A nanobody against a Bacillaceae gamma-glutamylcyclotransferase family protein

Let's begin with the surface our nanobody covers. On this gamma-glutamylcyclotransferase family protein from Bacillaceae, helices present phenylalanines and leucines beside a pair of glutamates, with loops around the edge.

Here is the target: MKLFVYGTLMTGEGNHFFLTKARRLADRARVKGDLYDTGFGYPALVRGDGDVWGELYEVTSELLPAIDELEGFRAGRNWNLYYRTTTDVITNFGLQKALVYYYNKPVQSGNKIYSGDWKARS

And here is the starting nanobody: EVQLQESGGGLVQAGGSLRLSCAASGSSVKDAILGWYRQAPGKQREVVAVIFSLGLTIYVDSVKGRFTISRDNAKNTVYLQMNSLKPEDTAVYYCNVRSRMLGGLNEWGKGTLVTVSS

Here is the predicted structure of the unmutated complex.
Amino acid sequence: MKLFVYGTLMTGEGNHFFLTKARRLADRARVKGDLYDTGFGYPALVRGDGDVWGELYEVTSELLPAIDELEGFRAGRNWNLYYRTTTDVITNFGLQKALVYYYNKPVQSGNKIYSGDWKARS
Amino acid sequence: EVQLQESGGGLVQAGGSLRLSCAASGSSVKDAILGWYRQAPGKQREVVAVIFSLGLTIYVDSVKGRFTISRDNAKNTVYLQMNSLKPEDTAVYYCNVRSRMLGGLNEWGKGTLVTVSS
């Protein structure tokens, strides 16, 4: 399964350890959407017309529930902090379908990361 | 609110074993991610092992095959069994509990010192 990551799971970020056994398919990829700082040490991806930069991984069915737990998502719950869905990911080797986590709380316009890149959040 | 208390640290010779325990109080941790981290003098805190609520474990390569993380949800406790200890395992060991599902839970214990002599 393909997973697009744009926050704390990226190379050099605090949760990257959880992906050390996953194969990295793209060092730099993007999705359509808008990126915000939540203020809690992790970003929020929401629907939008911007570009959000990240990395693309191949993850196993055994690892995916662990990543869900880390992101605060459980299938069948009435409410989750993030929701996992499939999106189009733009890579240097073409368009790829991948899983991504969208934030499920309101965001504040003053917390927008205009670069679309969590590593360039200032 | 969750409070964490580590125990089981001490002085041990290289090749020896220790078992660390971390008891949680205040709330159940059965649905949380539990972990052990360590900080050697002059270094940043690093992950050692993590156990997810459904039982998946992940280890840093330097301890794989020597250390085993486990949890006992009935005792609200996480363990680290450390075998074949080396001097480079000397550090303060911290337990951690986290979950984004419960308002961003992220709590640390106060740490327990492990010293491995050559």

All the structures and binding effects are computed rather than measured, and they may be mistaken. Numbering runs sequentially along each chain, with no antibody scheme. Each step mutates the best nanobody so far, which we call the reference.

We start in CDR3 with M101L, and the predicted outcome is no real change in binding. Leucine keeps methionine's contacts with target G72 and R77 and adds F73 and R74, but binder R100 loses its hydrogen bond to the backbone of target L70. Perhaps these cancel. We keep methionine.

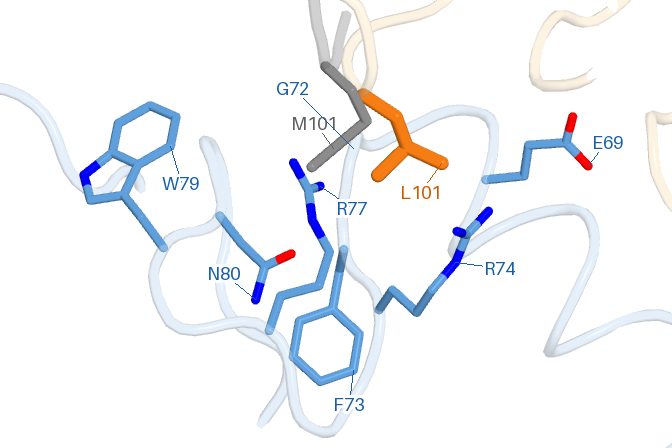
M101L near target G72, F73, R74 and R77, with the old side chain gray, the new one orange and target residues blue. Each close-up shows one of several predicted models, with close polar atoms joined by dashes; the discussion ignores those that don't recur across predictions.

Next, A32R+F52L is modelled as unfavorable for binding. Binder position 32 only grazes target E69 either way. In CDR2, L52 still meets target A66 and E69 but no longer reaches F18, and the nanobody shifts. That lost ring contact may matter, though we cannot separate the mutations. The reference stands.

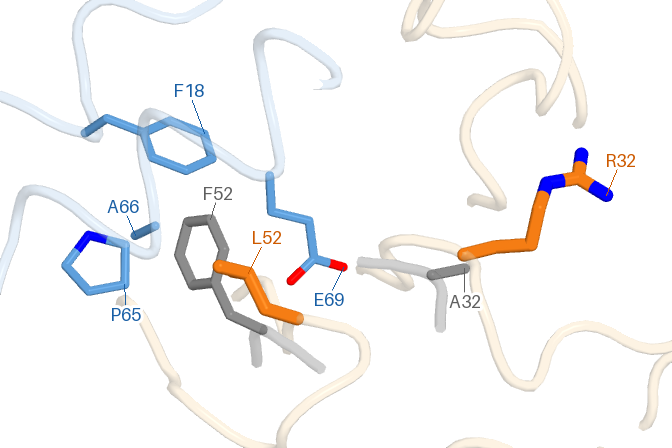
A32R+F52L beside target F18, A66 and E69.

For I58F, in CDR2, the prediction is a gain of affinity. Isoleucine lies against target F17 and F18; phenylalanine keeps both and extends to L63 and A66, probably covering this hydrophobic patch more fully. Binder L56 gives up target L63, while binder M101 picks up target W79, N80 and L81. This becomes the reference.

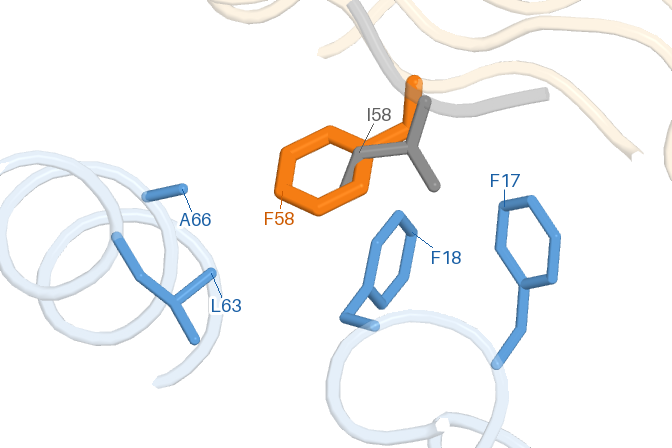
I58F with target F17, F18, L63 and A66.

The expected effect of R98V on affinity is detrimental. This CDR3 arginine donates a hydrogen bond to target N15, whereas valine finds no lasting contact, presumably because it is too short. Binder R100 also loses its bond to target T8, and binder M101 some loop packing. We keep arginine.

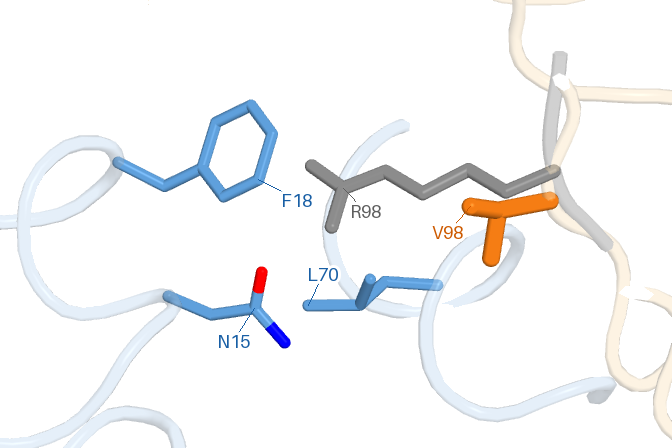
R98V near target N15, F18 and L70.

Following S53A+F58I, the complex is predicted to be far less stable. In CDR2, alanine preserves the backbone hydrogen bond to target E69 but lacks the hydroxyl that also binds it. Returning to isoleucine shrinks position 58's hydrophobic contacts to target F18 alone. Both losses plausibly contribute, and neither mutation is kept.

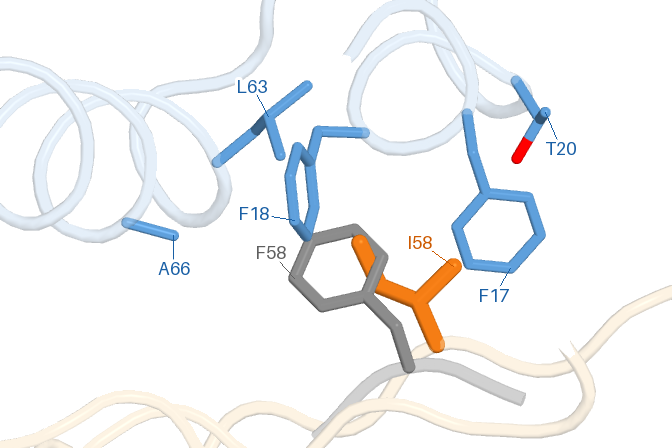
F58I with target F17, F18, L63 and A66.

The computed outcome of I33L+R100Y is a large loss of binding. In CDR1, I33 rests on target E69 and L70, while leucine only brushes L70. Tyrosine at 100 still bonds to that leucine's backbone on the target, but arginine's salt bridge to E71 and hydrogen bond to T8 disappear. Removing a positive charge beside a glutamate is a likely cost. The reference is unchanged.

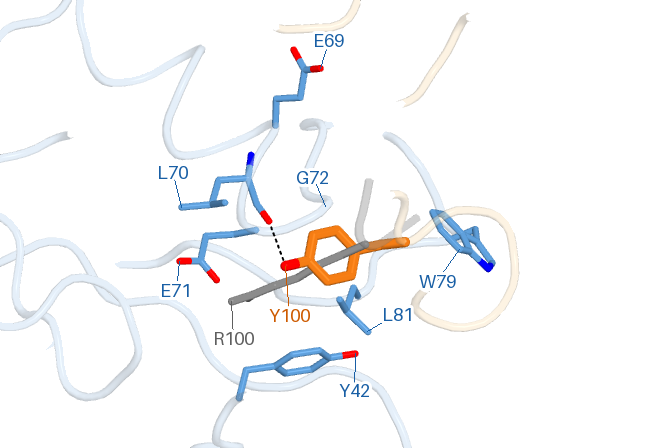
R100Y among target Y42, L70, E71, G72 and L81.

F52Y comes out as strongly unfavorable for predicted binding. Phenylalanine sits against target F18, A66 and E69, but with tyrosine the nanobody cannot be placed reliably, so we have no new contacts to explain the result. A hydroxyl may be hard to bury here. We keep phenylalanine.

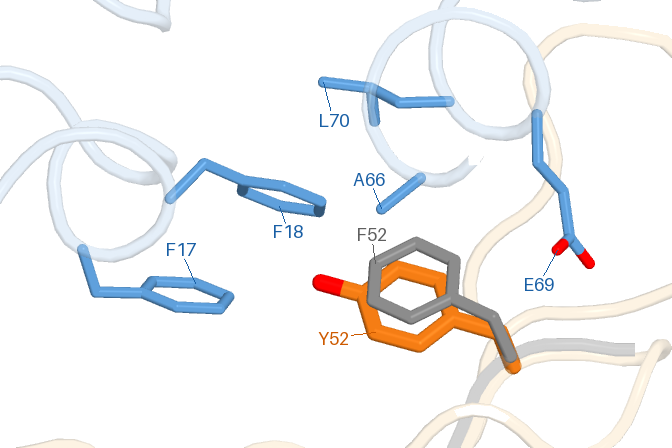
F52Y near target F18, A66 and E69.

For I33T+F52W, the prediction is a large loss of affinity. Threonine trades packing for a hydrogen bond to target E69, and tryptophan keeps phenylalanine's partners while bonding to the backbone of target A66. However, binder V50 and F58 both lose target F18, and F58 also loses L63. The bigger ring may crowd its neighbors, so new hydrogen bonds need not pay off. We discard the pair.

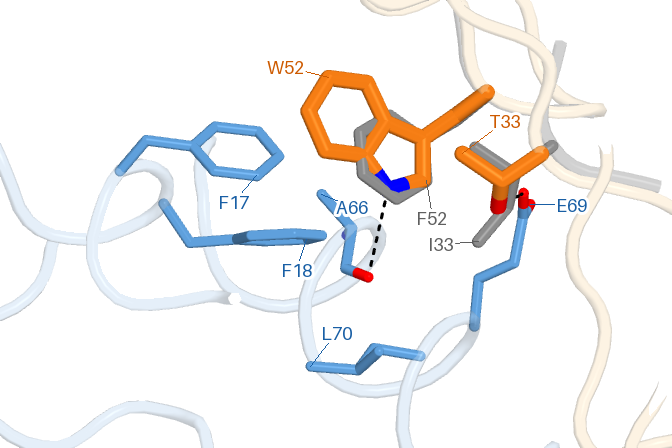
I33T+F52W with target F18, A66, E69 and L70.

The expected effect of L56M+R98Y on affinity is beneficial. Position 56, in CDR2, stays at the fringe, skimming target E62, A66 and now L63. At 98, the hydrogen bond to target N15 gives way to a ring lying on L70. That hydrophobic contact is a plausible reason, although neither mutation is tested alone. Both enter the reference.

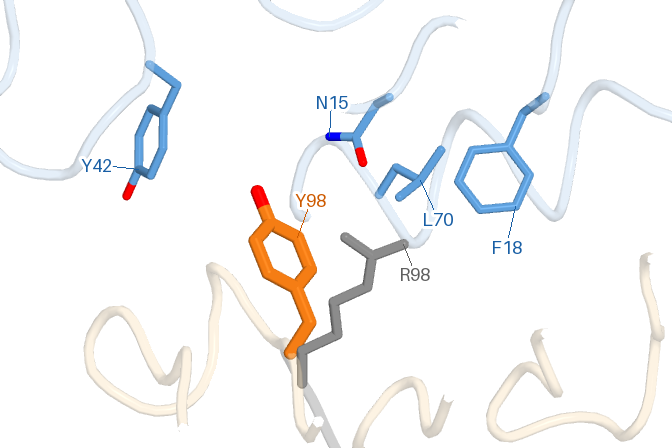
R98Y near target N15, F18, Y42 and L70.

Following I33Y+S53A, the modelled complex is much less stable. Tyrosine keeps target L70 but exchanges E69 for F18, and alanine again removes the side-chain hydrogen bond to E69. Together they may loosen the hold on that glutamate. We take neither forward.

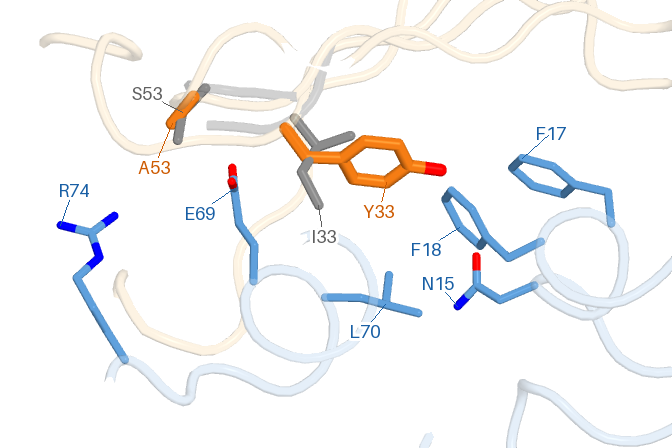
I33Y+S53A beside target F18, E69 and L70.

The predicted outcome of A32V+R100D is a large loss of binding. Position 32 remains marginal. Aspartate at 100 rests on target G72 and L81, without arginine's salt bridge to E71 or its hydrogen bonds to T8 and L70. A short, negative side chain probably suits this acidic region poorly. The reference stays.

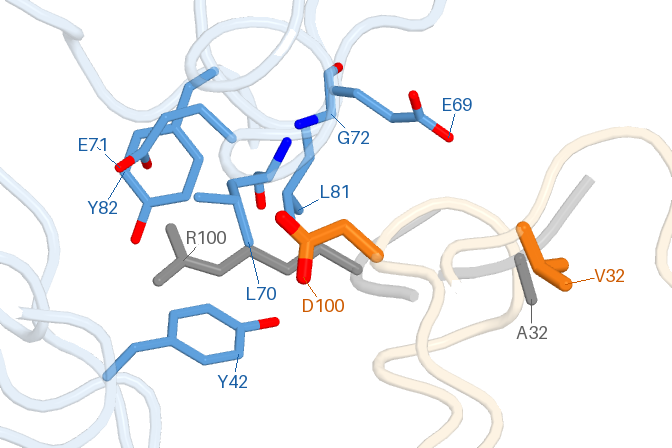
A32V+R100D with target E69, L70, E71, G72 and L81.

S53T has essentially no effect on computed binding. Threonine retains a hydroxyl and both kinds of hydrogen bond to target E69, which supports the idea that the hydroxyl matters. Extra packing on E69 and a bond to target R74 bring no clear benefit, so serine stays.

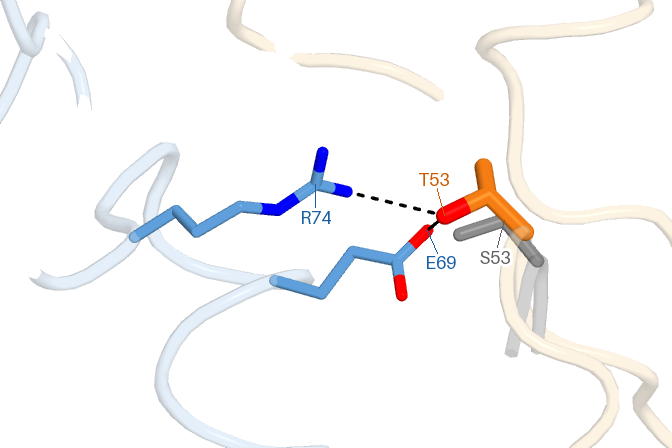
S53T with target E69 and R74.

For F52M+G103E, the prediction is a gain of affinity. Flexible methionine meets target F18, A66 and E69, just as phenylalanine does, while binder V50 moves from target F18 to F17. In CDR3, G103 has no stable partner, and glutamate only grazes target F40. These contacts do not clearly explain the gain. The pair joins the reference.

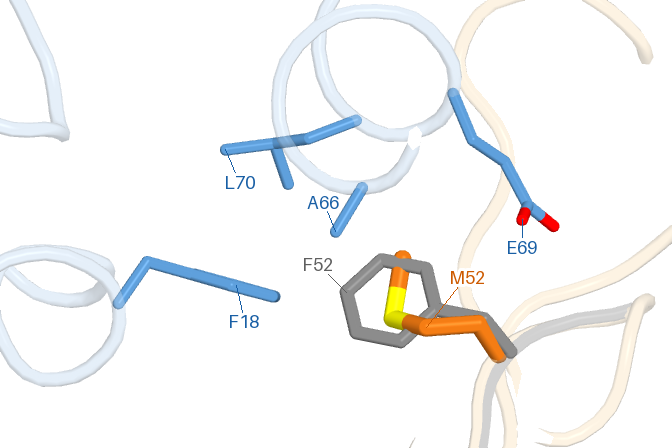
F52M near target F18, A66, E69 and L70.

The expected effect of A32G+Y98W on affinity is detrimental. Position 32 still hardly meets the target, and tryptophan, like tyrosine, lies on target L70. Binder E103 gains a salt bridge to target K105, but binder M101 loses target W79 and L81. The larger ring may disturb CDR3, or glycine may loosen CDR1. We keep neither.

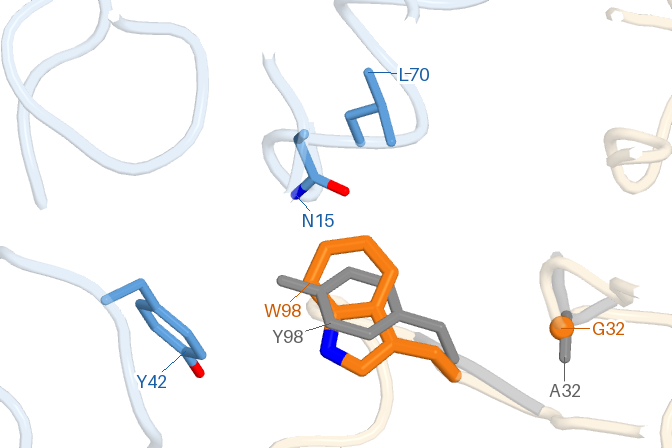
A32G+Y98W with target N15, Y42 and L70.

Following Y98R+R100Q, the complex is predicted to be less stable. Arginine at 98 recovers target N15 but leaves L70. Glutamine at 100 still lies against target Y42 and E71, yet loses the salt bridge and hydrogen bonds, suggesting that packing alone is insufficient there. The reference holds.

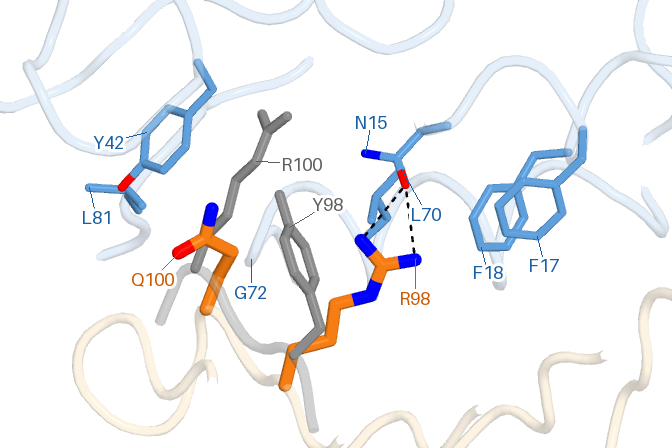
Y98R+R100Q among target N15, Y42, L70, G72 and L81.

The computed outcome of S53K+Y98W is a large loss of binding. Lysine gives up serine's side-chain bond to target E69 and brings a positive charge near target R74, a likely repulsion. Tryptophan adds target Y42 to its L70 contact, while binder R100 loses its bond to the L70 backbone. Either mutation could contribute, and we drop both.

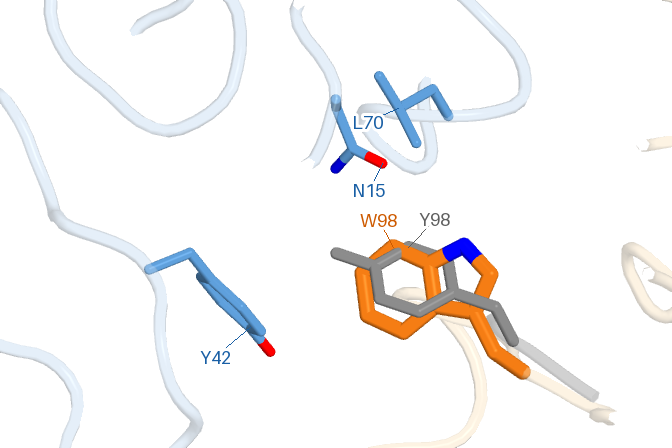
Y98W beside target N15, Y42 and L70.

The best design overall therefore carries F52M+L56M+I58F+R98Y+G103E. It is predicted to bind far better than the start, with a confidently modelled interface.

Here is its sequence: EVQLQESGGGLVQAGGSLRLSCAASGSSVKDAILGWYRQAPGKQREVVAVIMSLGMTFYVDSVKGRFTISRDNAKNTVYLQMNSLKPEDTAVYYCNVYSRMLEGLNEWGKGTLVTVSS

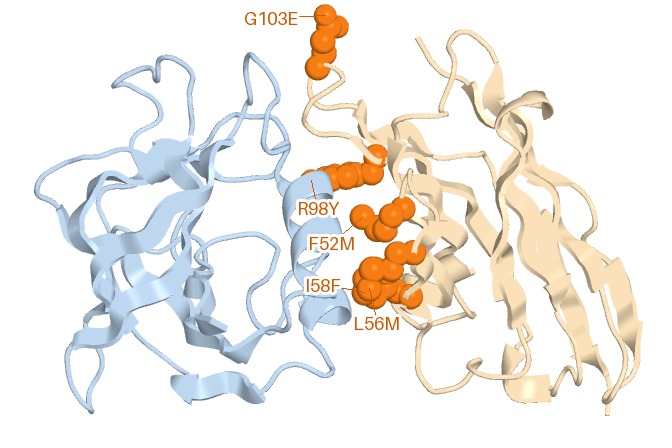
The whole final complex, with the target pale blue, the binder pale orange and side chains that differ from the start as orange spheres.

So what does this target want? The predictions favor broad hydrophobic cover of its helices. On the binder, that means phenylalanine at 58 spanning target F17, F18, L63 and A66, a nonpolar side chain such as methionine at 52 that reaches F18, and I33 and Y98 against target L70. They also favor two polar anchors: a small hydroxyl side chain at binder 53 for target E69, and arginine at binder 100 for target E71, T8 and the L70 backbone. Next to that arginine, a hydrophobic residue at 101 covers the target's loop.

Remembering that many mutations come in pairs, we find the predictions argue against tyrosine or tryptophan at binder 52, valine or tryptophan at 98, replacing I33, losing the hydroxyl at 53, and removing or reversing the charge at 100.